# Mutating a nanobody against an IclR family regulator

The nanobody in this study covered a patch of helices, strands and loops on an IclR family transcriptional regulator from Actinomycetes. That surface mixed greasy leucine, isoleucine and valine side chains with acidic groups and exposed backbone.

Target: MTLRVFELASSVLGSFDLRTEASHVMSDLAARFDENVYLVVPDGARAMCLDLIESSRPVRVMSLSVGRSLPLFIGGAPLALLAELEDTSLPKVLATGPLSTPLGDEVTEEELRSVLVQTRKRGYAISLEDVTPGVAALGACIFDRSGRPVAALSFGGFIANFAQPRLTELADALVEGALTISKRLGFQSTH

Starting nanobody: QVQLQESGGGLVQPGGSLRLSCAASGSISSFRIMGWYRQPPGKQREWVATITSFGGTYYADSVKGRFAISRDNAKNTVYLQMNDLKPEDTAVYYCNALSSRDNSWGQGTQVTVSS

Here is the predicted structure of the unmutated complex.
Amino acid sequence: MTLRVFELASSVLGSFDLRTEASHVMSDLAARFDENVYLVVPDGARAMCLDLIESSRPVRVMSLSVGRSLPLFIGGAPLALLAELEDTSLPKVLATGPLSTPLGDEVTEEELRSVLVQTRKRGYAISLEDVTPGVAALGACIFDRSGRPVAALSFGGFIANFAQPRLTELADALVEGALTISKRLGFQSTH
Amino acid sequence: QVQLQESGGGLVQPGGSLRLSCAASGSISSFRIMGWYRQPPGKQREWVATITSFGGTYYADSVKGRFAISRDNAKNTVYLQMNDLKPEDTAVYYCNALSSRDNSWGQGTQVTVSS
């Protein structure tokens, strides 16, 4: 087996393992909160949706679907990944040129770095109308056994449903869910 | 970190009005959600009103038609106009501002509605 074939096989096996270990947590979060639940993976300067459980709400808001991607600098799950991949992925993001959201807001490097610092301190990412008017998202990073960020778990939905105190309830559940998936992948958190 | 300071609270009779202000120490243009919350005596903090950066306003059922939230980005201030006040509106009122960077709370201002 060549190194290239081994790398492809390992990536495919990792993706299957990730989706399998995430599926119960995603279903539990969707049942408890009735918001969209996303599983997102990094792909260079972008993040790709690997899995999604849609809410049952009559009016659904969707910013991302399976197989679609966002730049790492916008959205709940992408920002959560970028915060943990800053050293390796931020240069790639910045190399894509001047940064702006789909809504036309300019994003400076200084502002983005400040968001990433607070995301790491807080333990989750917050995205408010970065992608779509009226849509909010939260993201929490998932780590493998080596401690590398490999995915993010995300809630998304109508922005009014993400105001406090529900923001804190969603964030706590998301962080706990992401940690559960990480531990199932062999991640050993430090005290 | 942006600091928030509420003002405009006080003692008012039932049916009266108050206007609360939430002044920020810096620009509020990056805050996509700003809102008012209240903590009645002996109860948990509850949501009152939200304003988004695109002008959407949302209210708890208990205050709809009586309260109006607004924002003035030039003054870095969010307001809550409270009309037809009732004894059950008695609470400490808090301002919250949320962006991708910050989740900031003010220290609160007391509103007391008493005959």

All structures and outcomes here were computed, with each effect judged by comparing predicted interfaces, and nothing was measured. Residues are numbered sequentially along each chain, without an antibody numbering scheme. Each mutant was made from, and compared with, the best design so far, called the template.

## 1. Y58L/S99F

Y58L/S99F scored far below the starting nanobody. In CDR2, Tyr58 had rested against the target's Phe158 and Ala160, while CDR3's Ser99 only grazed the target. The mutant had no reliable pose, so the lost ring and the added bulk both remained suspects.

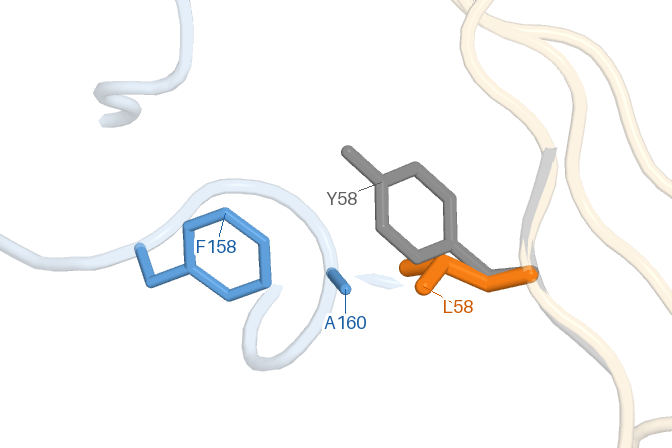
Y58L overlaid on the earlier pose near target Phe158 and Ala160, with the old side chain gray, the new one orange and target residues blue. Dashes in these pictures mark polar contacts in a single prediction; a bond that most other predictions lack is treated as absent in the text.

## 2. R32L/I33V/R101P/D102W

With R32L/I33V/R101P/D102W, predicted affinity decreased sharply. CDR1's Arg32 had formed a salt bridge with the target's Asp105, and CDR3's Arg101 a hydrogen bond with its Ser114. Neither leucine nor proline can supply those bonds, but with no dependable pose the cause stayed open.

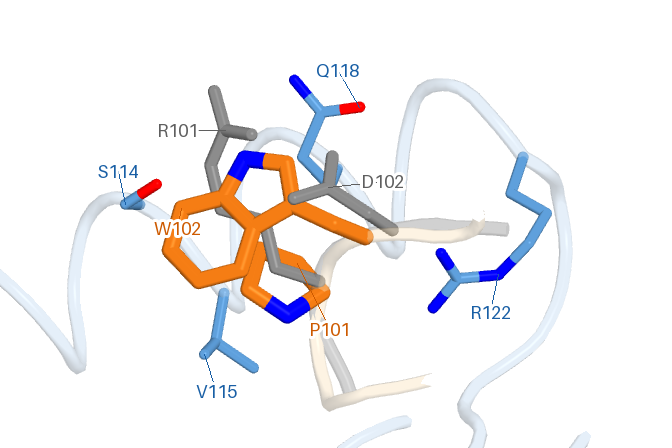
R101P and D102W with target Ser114, Val115, Gln118 and Arg122.

## 3. D102Q

D102Q alone sent computed binding far down. The binder's Asp102 had no stable contact with the target, so contacts did not explain why the mutant failed to settle into a pose. The aspartate may have helped shape CDR3.

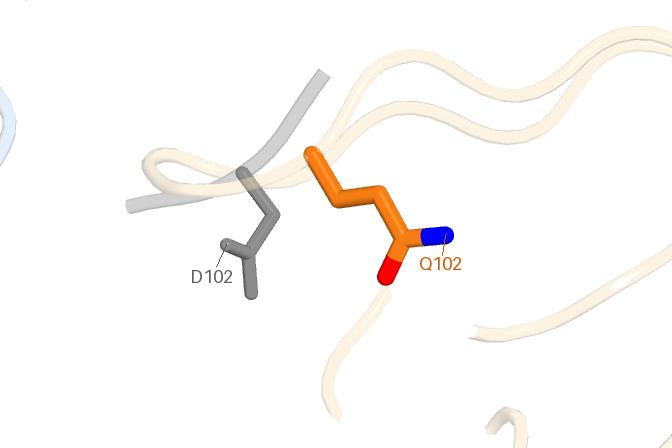
D102Q, with no target residue near enough to draw.

## 4. F54Y

F54Y scored above the starting nanobody and became the template. The CDR2 ring still lay against the target's Leu103 and Glu129, and its new hydroxyl hydrogen-bonded to Asp105. Tyrosine probably suited this spot because it served both a greasy and an acidic neighbor. Nearby, the binder's Thr52 took over from Ser53 in bonding to Glu129.

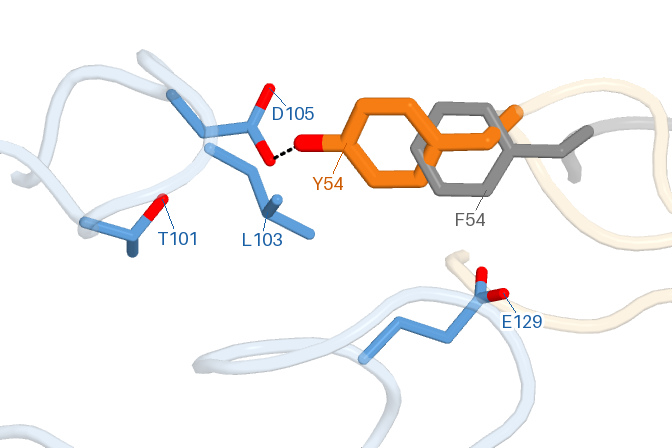
F54Y with target Leu103, Asp105 and Glu129.

## 5. R32N/I33Y/Y54F/Y58F

Predicted affinity fell steeply for R32N/I33Y/Y54F/Y58F. The binder shifted, and its bulky Tyr33 hydrogen-bonded to the target backbone at Ile159, Phe162 and Ala163. However, both bonds to the target's Asp105 disappeared, as did the hold of framework Tyr37 on Gln164. The new contacts apparently could not repay those losses.

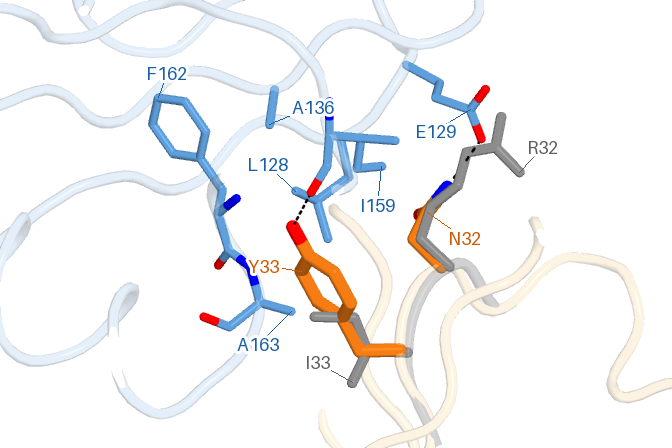
I33Y and R32N near target Leu128, Glu129, Ile159, Phe162 and Ala163, with the old binder overlaid on the new pose.

## 6. Y58N

Y58N scored below the template. The binder's Tyr58 had covered the target's Phe158, Ile159 and Ala160, whereas the smaller, polar asparagine only brushed Ala160. Framework Trp47 also lost its contacts there, suggesting that this template relied on the ring to cover the hydrophobic patch.

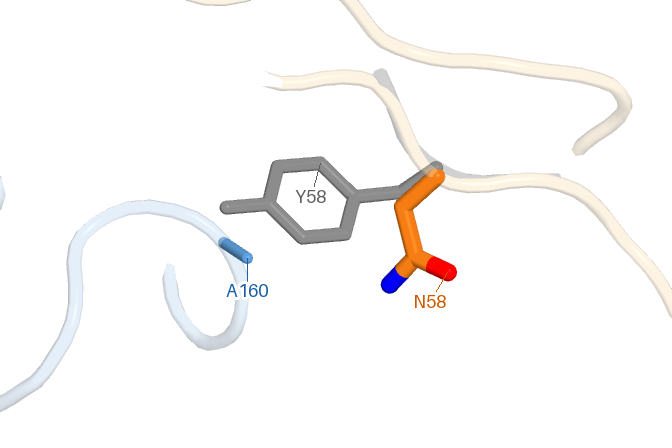
Y58N near target Ala160, with the old binder overlaid on the new pose.

## 7. R32K/Y54L/S99T/R101T

Computed binding dropped a long way with R32K/Y54L/S99T/R101T, and no trustworthy pose emerged. Leucine at binder position 54 could not reproduce tyrosine's hydrogen bond to the target's Asp105. That was one plausible cost, though none of the mutations was isolated.

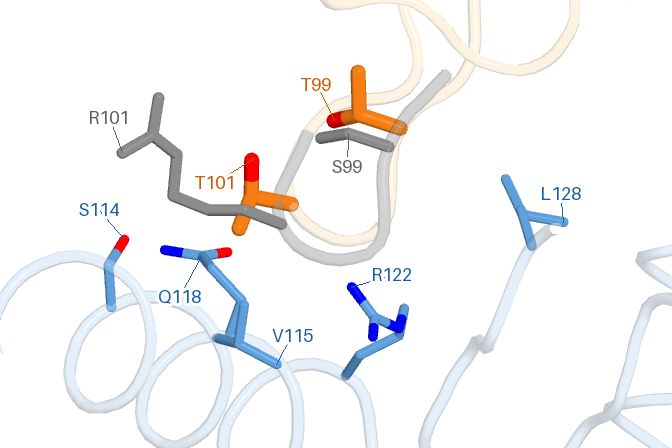
R101T and S99T with target Ser114, Val115, Gln118, Arg122 and Leu128.

## 8. I33T/Y54V/S100E/R101L

I33T/Y54V/S100E/R101L came in far below the template. The binder's Thr33 no longer reached the target's Leu128, and Val54 hardly met Leu103 or Glu129. In CDR3, Glu100 gave up serine's hydrogen bond to the target's Ile126 backbone and sat close to its Asp130, where like charges probably repelled.

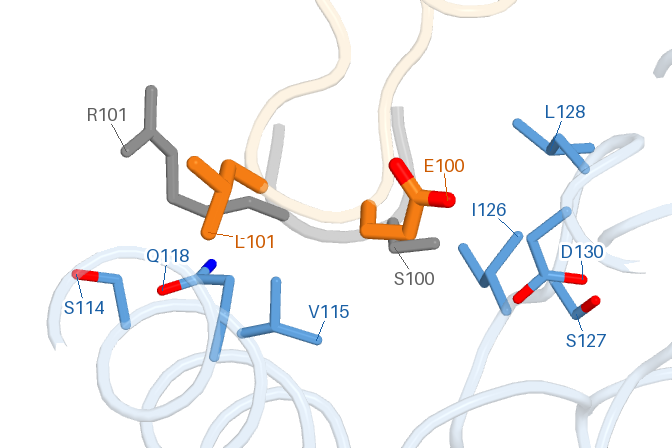
S100E and R101L with target Ser114, Val115, Ile126 and Asp130.

## 9. R32K/G56I

Predicted affinity increased with R32K/G56I, which became the template. The binder's Lys32 preserved the salt bridge to the target's Asp105 and the packing on Leu128. In CDR2, Ile56 reached the target's Pro133, where glycine had made no lasting contact, and Tyr54 now touched that proline too. Extra hydrophobic cover was a likely benefit, although the mutations were not separated.

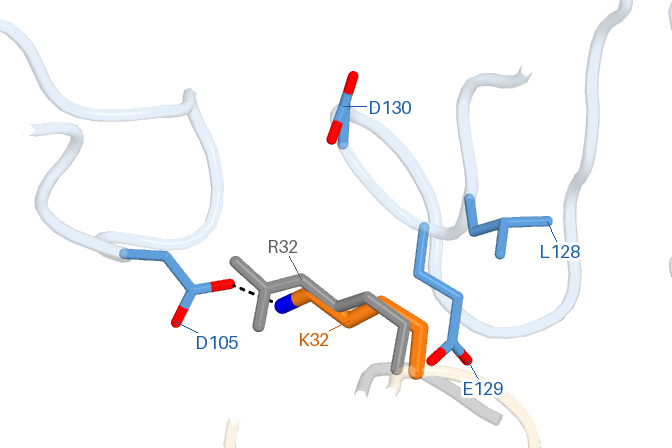
R32K with target Asp105, Leu128, Glu129 and Asp130.

## 10. S53Y/Y58I/L98D/S100D

For S53Y/Y58I/L98D/S100D, computed binding went down heavily, leaving no credible pose. The binder's Leu98 had leaned on the target's Leu128, and Ser100 on Val115. Aspartates would put charge against both greasy side chains, which may have hurt as much as either CDR2 change.

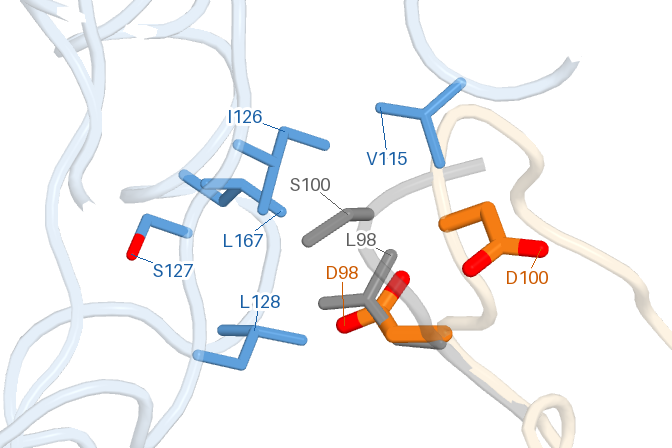
S100D and L98D overlaid on the earlier pose near target Val115, Ile126, Leu128 and Leu167.

## 11. Y58N/S99N

Y58N/S99N scored below the template. The binder's Asn58 again only skimmed the target's Ala160, losing tyrosine's contact with Ile159. Asn99, like the serine before it, scarcely touched the target. The result echoed mutant 6, pointing to position 58 as the likelier cost.

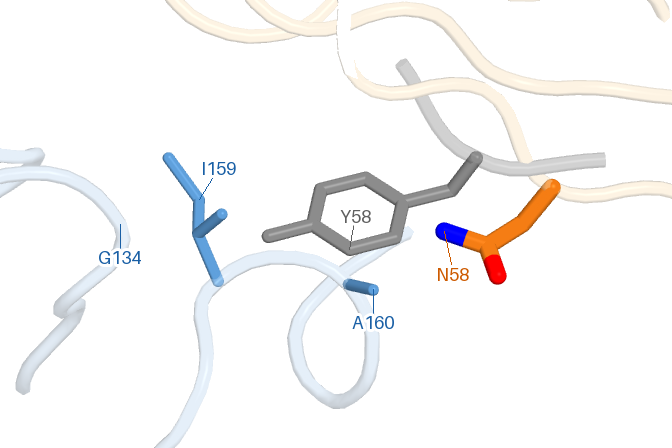
Y58N with target Gly134, Ile159 and Ala160.

## 12. I33L/S53A/Y54D/S100I

A large decrease in predicted affinity followed I33L/S53A/Y54D/S100I. No pose was reliable enough to interpret. The binder's Asp54 would have placed a negative charge beside the target's Glu129 in place of a well-packed ring, and Ile100 lacked serine's hydroxyl.

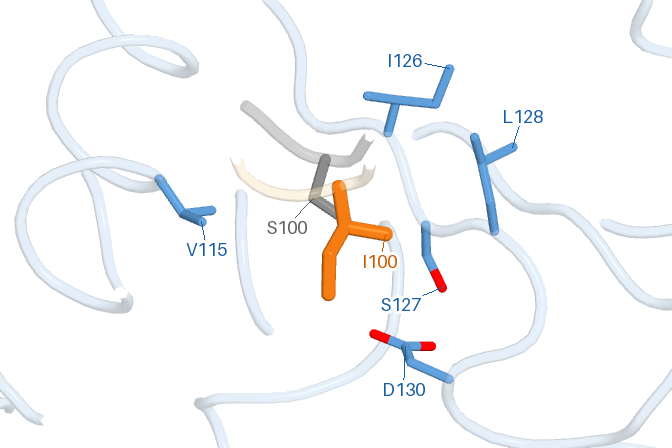
S100I with target Val115, Ile126, Ser127, Leu128 and Asp130.

## 13. S99N/S100W

S99N/S100W drove computed binding far down, again without a dependable pose. The binder's small Ser100 had nestled against the target's Val115 while bonding to Arg122 and Ile126. Tryptophan was probably too large for that space, since S99N had not disrupted the pose in mutant 11.

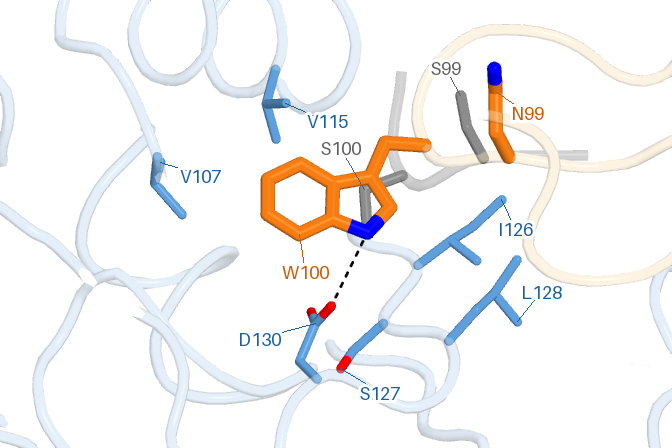
S100W and S99N with target Val115, Ile126, Ser127 and Leu128.

## 14. T52S/R101A

T52S/R101A scored above the template and replaced it. The binder's Ser52 kept threonine's hydrogen bond to the target's Glu129. Ala101 still touched the target's Val115 but shed arginine's contacts with Ser114 and Gln118. These contacts did not explain the gain, though removing a positive charge near the target's Arg122 may have helped.

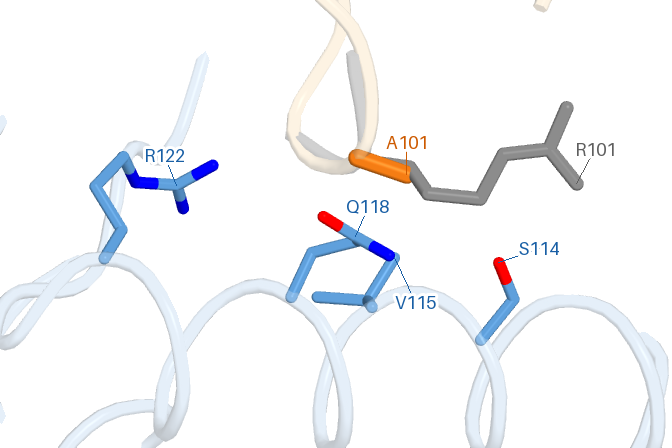
R101A with target Ser114, Val115, Gln118 and Arg122.

## 15. I33L/S53G/Y58N/S99N

Computed binding went up with I33L/S53G/Y58N/S99N, making it the template. The binder's Leu33 stayed on the target's Ile159 while leaving Leu128, and Gly53 kept a backbone bond to Glu129. Asn58 now packed on the target's Ala160, Ile56 reached Phe158, and Tyr54 added a backbone bond to Glu129.

Y58N/S99N had scored lower in mutant 11, so its effect seemed to depend on its neighbors. Glycine may have let CDR2 settle differently, but no single mutation could be credited.

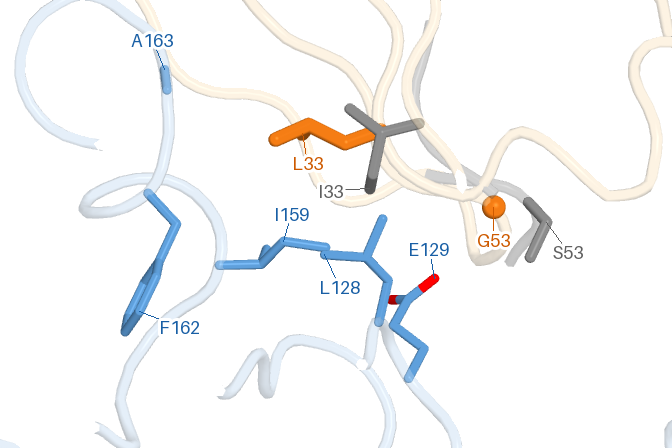
I33L and S53G with target Leu128, Glu129, Ile159, Phe162 and Ala163.

## 16. S52T/S100I

Predicted affinity decreased greatly with S52T/S100I. The binder's Thr52 kept the bond to the target's Glu129, while Ile100 lost the one to Ile126 without gaining any packing partner. The binder's Ala101 also lost its backbone bond to the target's Arg122. Since earlier templates had carried Thr52, the branched Ile100 was the stronger suspect.

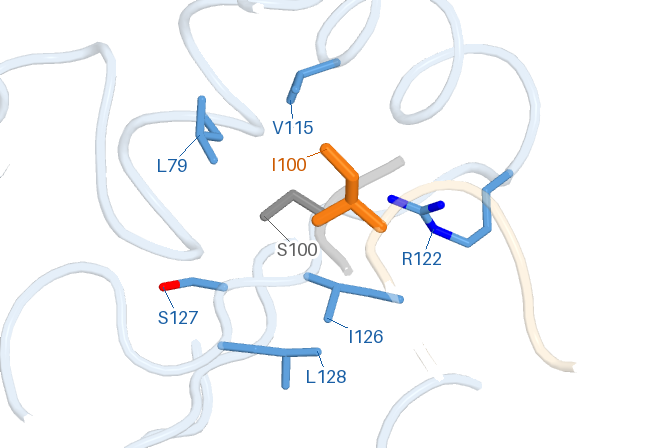
S100I with target Val115, Arg122, Ile126, Ser127 and Leu128.

## 17. I56L/S100L

I56L/S100L scored about level with the template, which was kept. The binder's Leu56 only grazed the target's Pro133 and Phe158. Leu100 lost the bond to the target's Ile126 but added packing on Ser127 and Leu128. That may have compensated in a way isoleucine, which branches nearer the backbone, could not.

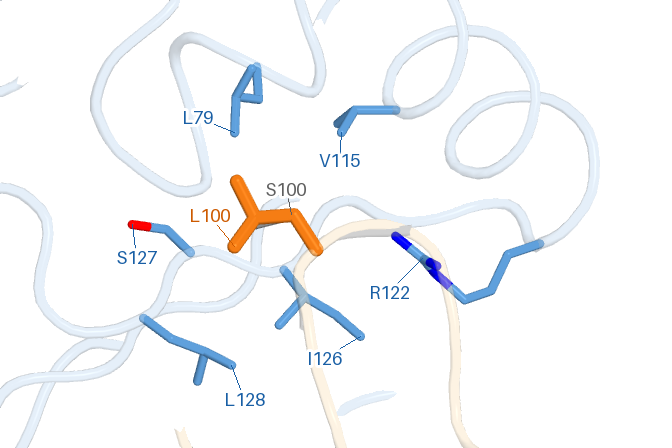
S100L with target Val115, Arg122, Ile126, Ser127 and Leu128.

## What the predictions favored

The best design was mutant 15, carrying R32K/I33L/T52S/S53G/F54Y/G56I/Y58N/S99N/R101A. It scored far above the start, and its interface was predicted with confidence.

Final nanobody: QVQLQESGGGLVQPGGSLRLSCAASGSISSFKLMGWYRQPPGKQREWVATISGYGITNYADSVKGRFAISRDNAKNTVYLQMNDLKPEDTAVYYCNALNSADNSWGQGTQVTVSS

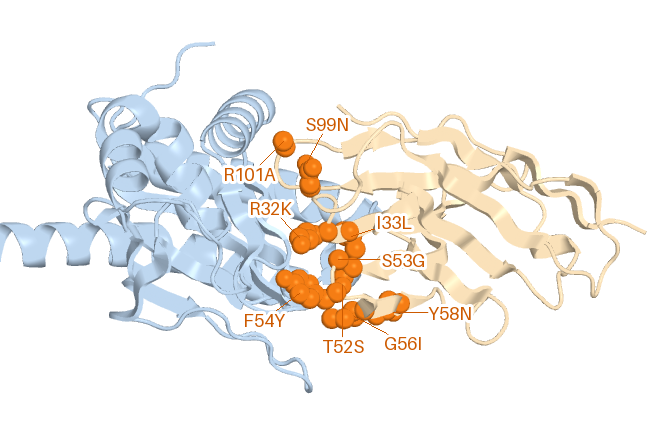
The final complex, with the target pale blue, the binder pale orange and side chains that differ from the start as orange spheres.

At the target's acidic Asp105 and Glu129, the predictions favored a positive side chain at binder position 32, tyrosine at 54, a small hydroxyl at 52 and backbone bonds from 53 and 54. They also favored hydrophobic cover from binder position 33 on the target's Ile159, from 56 on Pro133 and Phe158, and from 98 on Leu128 and Leu167. Framework Tyr37 and Trp105 held the target's Gln164.

In CDR3, the best design used small residues at 100 and 101, whose backbones bonded to the target's Arg122, though leucine at 100 seemed tolerable. Asparagine at binder position 58 fared well only alongside other changes.

The predictions argued against replacing the binder's Asp102 with glutamine. Less certainly, because these changes came in combinations, they disfavored losing the ring at binder position 54, adding acids at 54, 98 or 100, and putting tryptophan or isoleucine at 100.